Interviewer: The target is DNA-directed RNA polymerase subunit Rpo6, from the TACK group.

Target sequence: MLSTYDSPSSSSDVRSSTSKILIGPPRLTSYEKARIVGARALQIALGAPILINVESEKFSSIDIAIMELESGVLPLTIRRVKPDGSWQDIPLSWLIGGIKRFKY

Starting binder: DRIDEIAAEIIELLAKRTGFPSPEVRRLIKELGKLVKRGLDEKQIEKLEKKVEKMPEDDRELMKAYLDIAKMALELKKKAKQ

Here is the predicted structure of the unmutated complex.
Amino acid sequence: MLSTYDSPSSSSDVRSSTSKILIGPPRLTSYEKARIVGARALQIALGAPILINVESEKFSSIDIAIMELESGVLPLTIRRVKPDGSWQDIPLSWLIGGIKRFKY
Amino acid sequence: DRIDEIAAEIIELLAKRTGFPSPEVRRLIKELGKLVKRGLDEKQIEKLEKKVEKMPEDDRELMKAYLDIAKMALELKKKAKQ
Repeated sequence: MLSTYDSPSSSSDVRSSTSKILIGPPRLTSYEKARIVGARALQIALGAPILINVESEKFSSIDIAIMELESGVLPLTIRRVKPDGSWQDIPLSWLIGGIKRFKY
Repeated sequence: DRIDEIAAEIIELLAKRTGFPSPEVRRLIKELGKLVKRGLDEKQIEKLEKKVEKMPEDDRELMKAYLDIAKMALELKKKAKQ
């Protein structure tokens, strides 16, 4: 008998992605923001291609990383783990939808 | 090392943007930046991790983010030596 447990990862429906977040708040924490921005800025500073259309000479790698995060172009999945070892992989796009300045 | 210089600069700039929840975190991030610039090794990372685990939860979580940046720089240096 296989004792492995299928991940309880949310089964997405077409309507609501943020209601599927089972671990943590429906937004990036300050820890997650700092980790994502710092890691991405390091990659950019070492020559990784920039995923947005900016004049990179005008901005620091930290600024570019912040702009990339806010634009929703980073193809990242966030893993959150509870103390009991259960976990959820959450697409980054689910956690940044509310920071978008939408007027169009 | 170029990797060390870049990582230390990123830690410093990120700290300016996020601020510090406590004086202890401020001190540790500044110490981490100096160590990274000189070439942080695995033993120093382990020592810092043990110290960070004893901190209050909010401080601990933020310090883990900065330690992850330092660990990433170390891994890139190891790959560059291969």

Designer: All structures and binding effects here come from computer prediction, not laboratory measurement.

Interviewer: The first trial puts methionine in place of the binder's Glu61, which touches the target's Tyr31, and phenylalanine in place of Tyr66, which has no lasting contact.

Designer: Predicted affinity rises sharply, making this the parent, the design later swaps build on. Met61 still meets Tyr31, and its nonpolar chain may suit that ring better than a carboxylate. Phe66 stays off the target, but neither swap is tested alone.

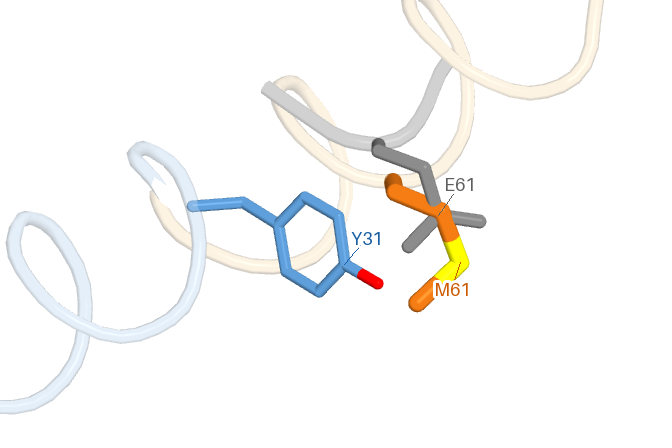
Methionine in place of Glu61 beside Tyr31, with the old side chain gray, the new orange and target residues blue. Each close-up shows one of several predicted models, with close polar atoms joined by dashes; the text counts only contacts that most of the models share.

Interviewer: Next comes leucine in place of both Ile10 and Arg17. Ile10 lies against the target's Gly38, Ala41 and Leu42, while Arg17 touches its Ile62 and salt-bridges to its Asp63.

Designer: The predicted effect is strongly negative, with no reliable placement of the binder. Leucine cannot make that salt bridge, and its different branching may fit poorly at position 10.

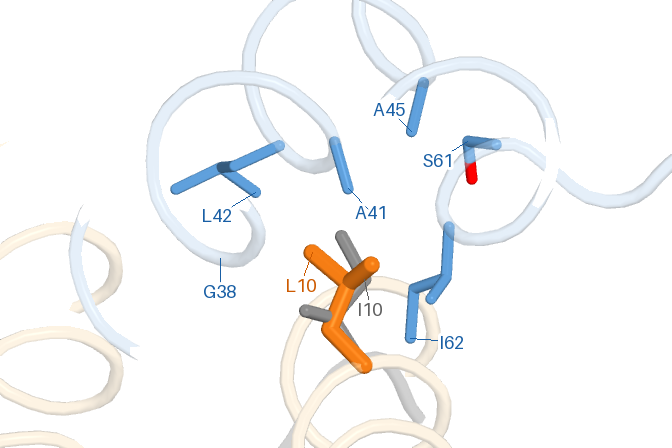
Leucine in place of Ile10, with the target's Gly38, Ala41 and Leu42.

Interviewer: What about valine in place of Leu14, which contacts the target's Ala34, and glycine in place of Arg17?

Designer: This is predicted to bind far worse, and its position is uncertain. Valine has less reach, while glycine removes the charge pair and may loosen the first helix.

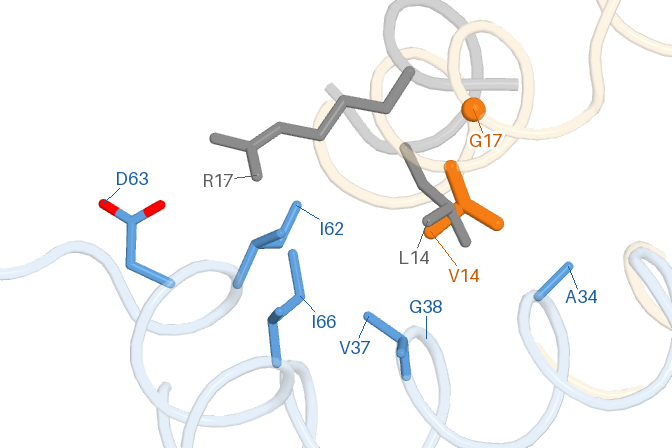
Valine in place of Leu14 and glycine in place of Arg17, near the target's Ala34, Ile62 and Asp63.

Interviewer: And glutamate in place of Leu14, with arginine in place of Ile69, which covers the target's Gly38?

Designer: Predicted affinity falls steeply, leaving no dependable complex. Both swaps bring charges to a nonpolar patch, where shedding water is probably costly.

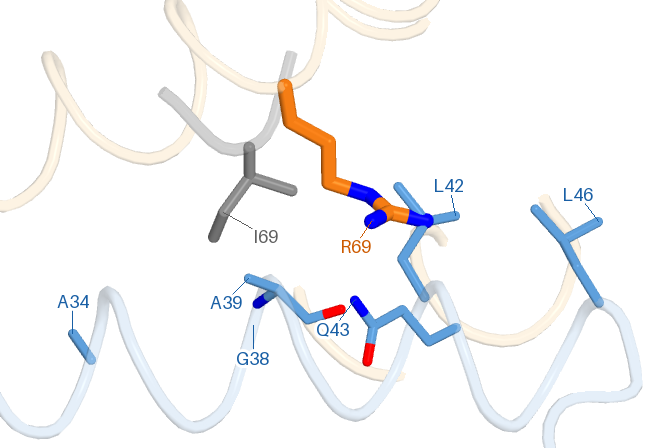
Arginine in place of Ile69, overlaid on the parent's pose, near the target's Ala34, Gly38 and Leu42.

Interviewer: Now alanine in place of Leu14, and phenylalanine in place of Met61, neighbor to the target's Tyr31.

Designer: By the model, it is much less likely to bind, and no clear arrangement emerges. Alanine may leave a cavity, or the rigid ring may fit worse than flexible methionine.

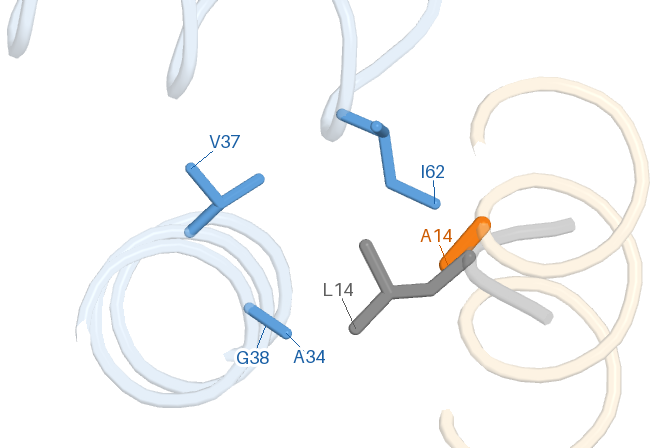
Alanine in place of Leu14, with the target's Ala34, Val37 and Ile62.

Interviewer: Take glutamate in place of Arg2, which grazes the target's Ala45 and Leu46, and methionine in place of Ala7, which brushes its Leu42.

Designer: The pair is predicted to weaken binding greatly, with no trustworthy pose. Such faint contacts don't explain that, though position 7 may lack room.

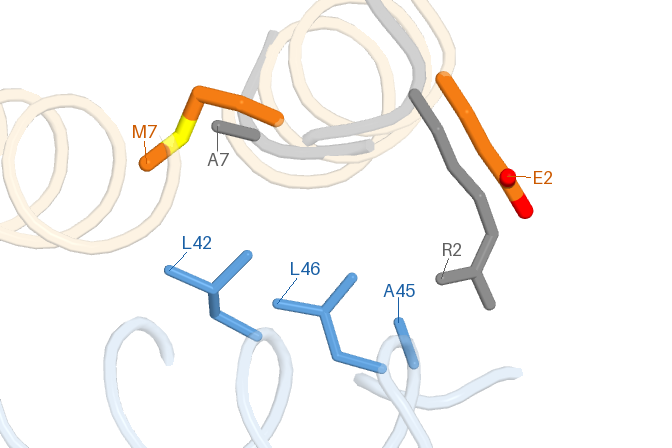
Glutamate in place of Arg2 and methionine in place of Ala7, near the target's Leu42, Ala45 and Leu46.

Interviewer: How about tyrosine in place of Leu14, and isoleucine in place of Leu76, which rests on the target's Leu42?

Designer: Predicted affinity drops a long way, and the docking is unresolved. Tyrosine may be too bulky, and isoleucine's branching near the backbone could also disturb the fit.

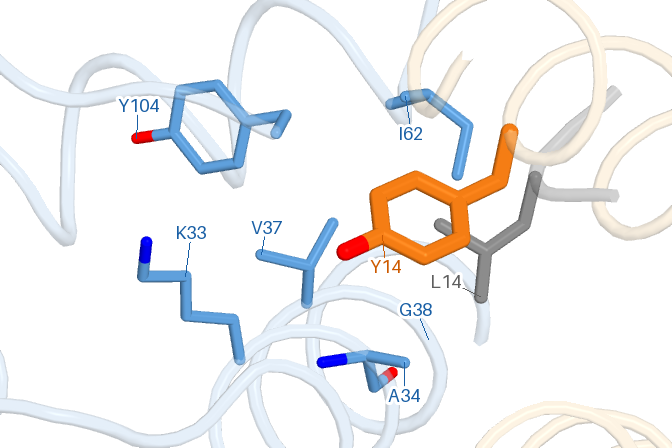
Tyrosine in place of Leu14, with the target's Ala34, Val37 and Ile62.

Interviewer: Then proline in place of Glu57, which makes no regular contact, and isoleucine in place of Ala65, against the target's Arg35.

Designer: The predicted effect is heavily negative, without a credible pose. Proline may distort the fourth helix, or isoleucine may crowd a close approach.

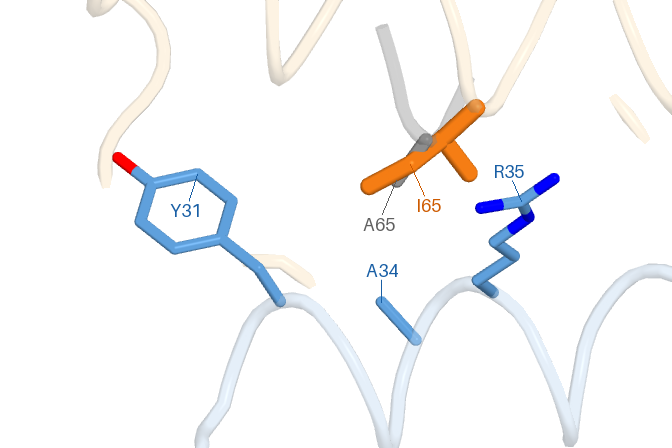
Isoleucine in place of Ala65, with the target's Tyr31, Ala34 and Arg35.

Interviewer: Suppose alanine goes in place of Met61, and leucine in place of Ala73, which just reaches the target's Leu42?

Designer: That is predicted to bind much worse, with no settled position. Alanine probably gives up cover of the target's Tyr31, and leucine may overfill its space.

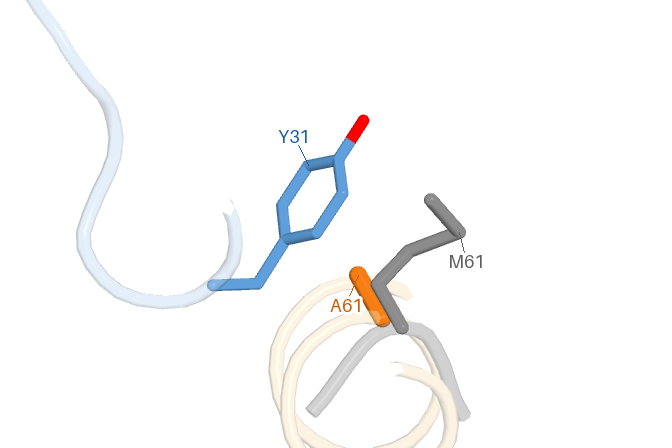
Alanine in place of Met61, beside the target's Tyr31.

Interviewer: And leucine in place of Ala7, with tyrosine again in place of Leu14?

Designer: Predicted affinity plunges, and the placement is doubtful. Every replacement for Leu14 accompanies a large loss, suggesting leucine's size and shape matter, although a second swap is always present.

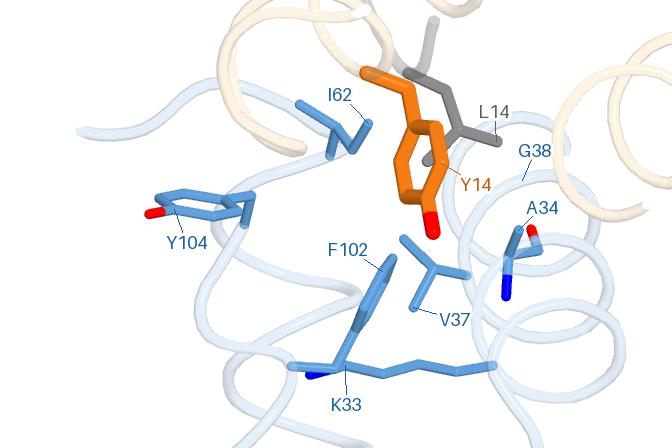
Tyrosine in place of Leu14, among the target's Ala34, Val37, Ile62 and Tyr104.

Interviewer: Next is glutamate in place of Leu13, which touches the target's Ile62, and alanine in place of Glu24, off the interface in the second helix.

Designer: These are predicted to strengthen binding, and both enter the parent. Glu13 still touches Ile62, perhaps through its carbon stem with the charge facing water, and Ala24 stays clear. The contacts don't explain the gain.

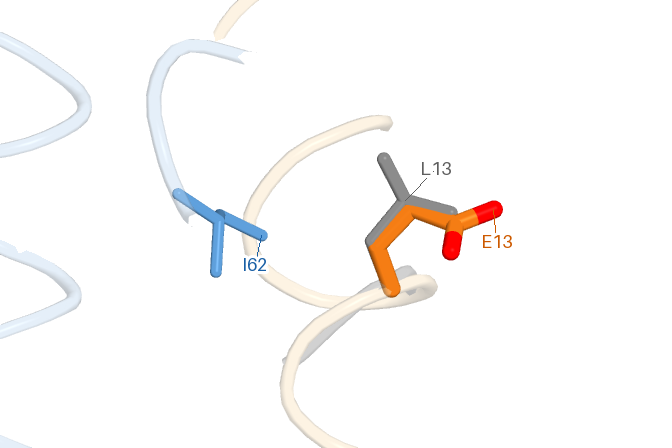
Glutamate in place of Leu13, beside the target's Ile62.

Interviewer: What of glycine in place of Ala7, near the target's Leu42, and tyrosine back in place of Phe66, still without a lasting contact?

Designer: Predicted affinity is essentially unchanged, so the parent stays. Gly7 skims Leu42 and Tyr66 remains off the target. That hints that Met61 mattered more in the first trial.

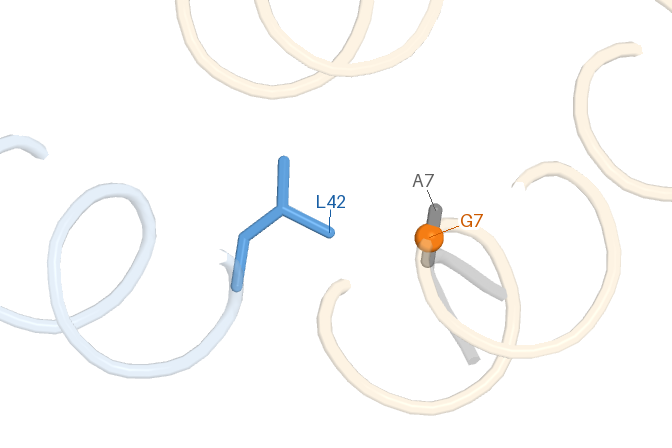
Glycine in place of Ala7, beside the target's Leu42.

Interviewer: Now valine in place of Ile10, which spans the target's Gly38, Ala41, Leu42 and Ile62, and aspartate in place of Ala65, against its Tyr31 and Arg35.

Designer: Binding is far less likely, by the model, and no convincing complex forms. Valine may underfill the site, and aspartate may be too large or polar despite the nearby arginine.

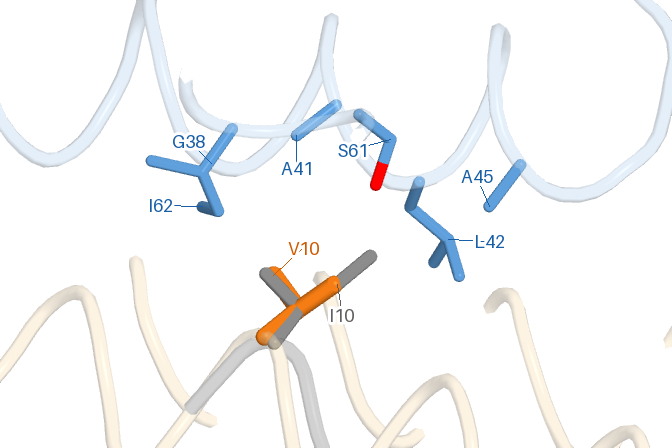
Valine in place of Ile10, with the target's Gly38, Ala41, Leu42 and Ile62.

Interviewer: Consider proline in place of Leu62, which contacts the target's Tyr31, and phenylalanine in place of Leu76, on its Leu42.

Designer: The predicted effect is positive, and this becomes the parent. Pro62 keeps the Tyr31 contact, while Phe76 reaches the target's Leu42, Gln43 and Leu46. The binder's Thr18 and Phe66 gain contacts with the target's Tyr31 and Ala34 respectively, though some others are lost. The ring's broader coverage plausibly helps, but proline may contribute too.

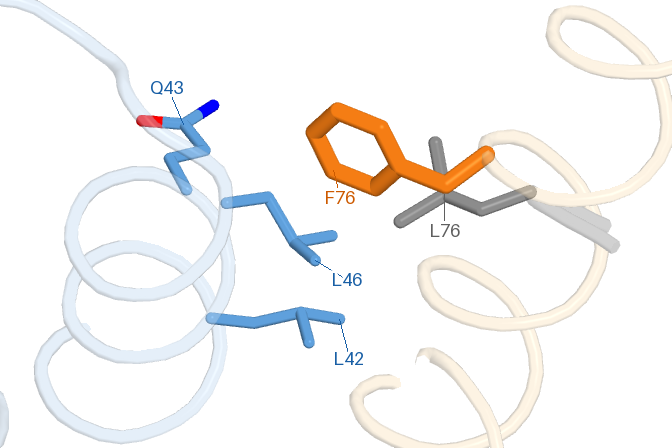
Phenylalanine in place of Leu76, with the target's Leu42, Gln43 and Leu46.

Interviewer: And glutamate in place of Lys64, which has no consistent contact, with isoleucine in place of Ala65, now against the target's Tyr31?

Designer: Predicted affinity falls, so neither is kept. Glu64 only grazes the target's Arg35, while Ile65 meets its Tyr31, Ala34 and Arg35. However, the binder's Ile10 loses the target's Gly38, and Leu14 loses its Val37 and Ile62. Extra bulk may lever the first helix out of position.

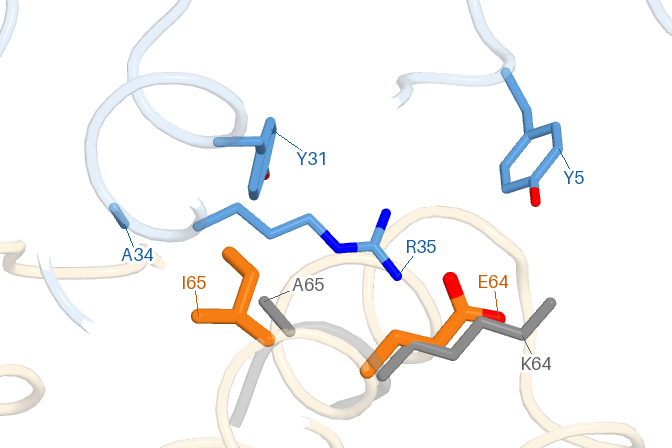
Glutamate in place of Lys64 and isoleucine in place of Ala65, with the parent overlaid on the new pose, near the target's Tyr31, Ala34 and Arg35.

Interviewer: Then histidine in place of Arg17, partner to the target's Asp63, and valine in place of Phe66, on its Ala34?

Designer: This is predicted to weaken binding severely. His17 touches the target's Ile62 but makes no salt bridge, and Val66 loses hold of the target. Histidine is shorter and mostly uncharged, and valine lacks the ring's reach, so both losses probably count.

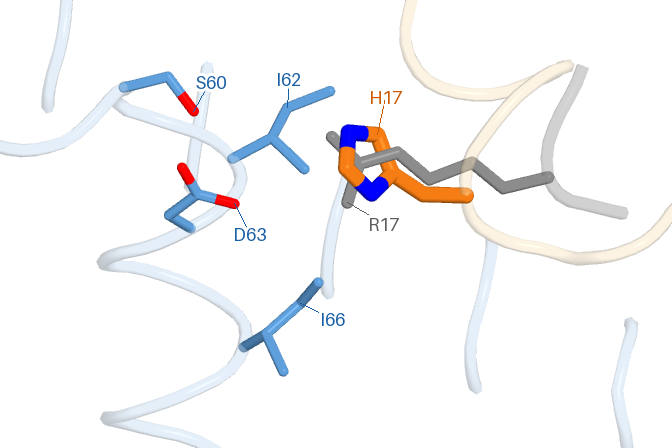
Histidine in place of Arg17, with the target's Ile62 and Asp63.

Interviewer: Which design comes out best overall?

Designer: The current parent, carrying Glu13, Ala24, Met61, Pro62, Phe66 and Phe76. It is predicted to bind far better than the start, with a confidently modelled interface.

Final binder: DRIDEIAAEIIEELAKRTGFPSPAVRRLIKELGKLVKRGLDEKQIEKLEKKVEKMPEDDRMPMKAFLDIAKMALEFKKKAKQ

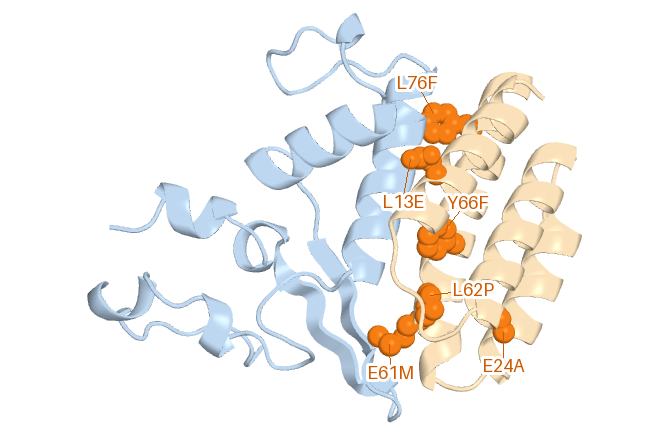
The final complex, with the target pale blue, the binder pale orange and side chains that differ from the start as orange spheres.

Interviewer: So what does this target want?

Designer: The predictions favor a closely fitted nonpolar surface from the binder's first and fourth helices. Ile10, Leu14, Ile69 and Met72 cover the target's helix from Val37 to Leu42, with Ile10 and Leu14 also reaching its Ile62. Met61, Pro62 and a small Ala65 surround the target's Tyr31, which also hydrogen-bonds to the binder's Gly19 backbone. Aromatic Phe66 meets the target's Ala34, and Phe76 spreads over its Leu42, Gln43 and Leu46. Two salt bridges complete the interface, from binder Arg17 to target Asp63 and from binder Asp68 to target Arg35.

Because the swaps come in pairs, individual blame is uncertain. Still, the predictions argue against replacing Arg17, reshaping Ile10 or Leu14, burying charge at binder positions 14 and 69, or enlarging Ala7 or Ala65.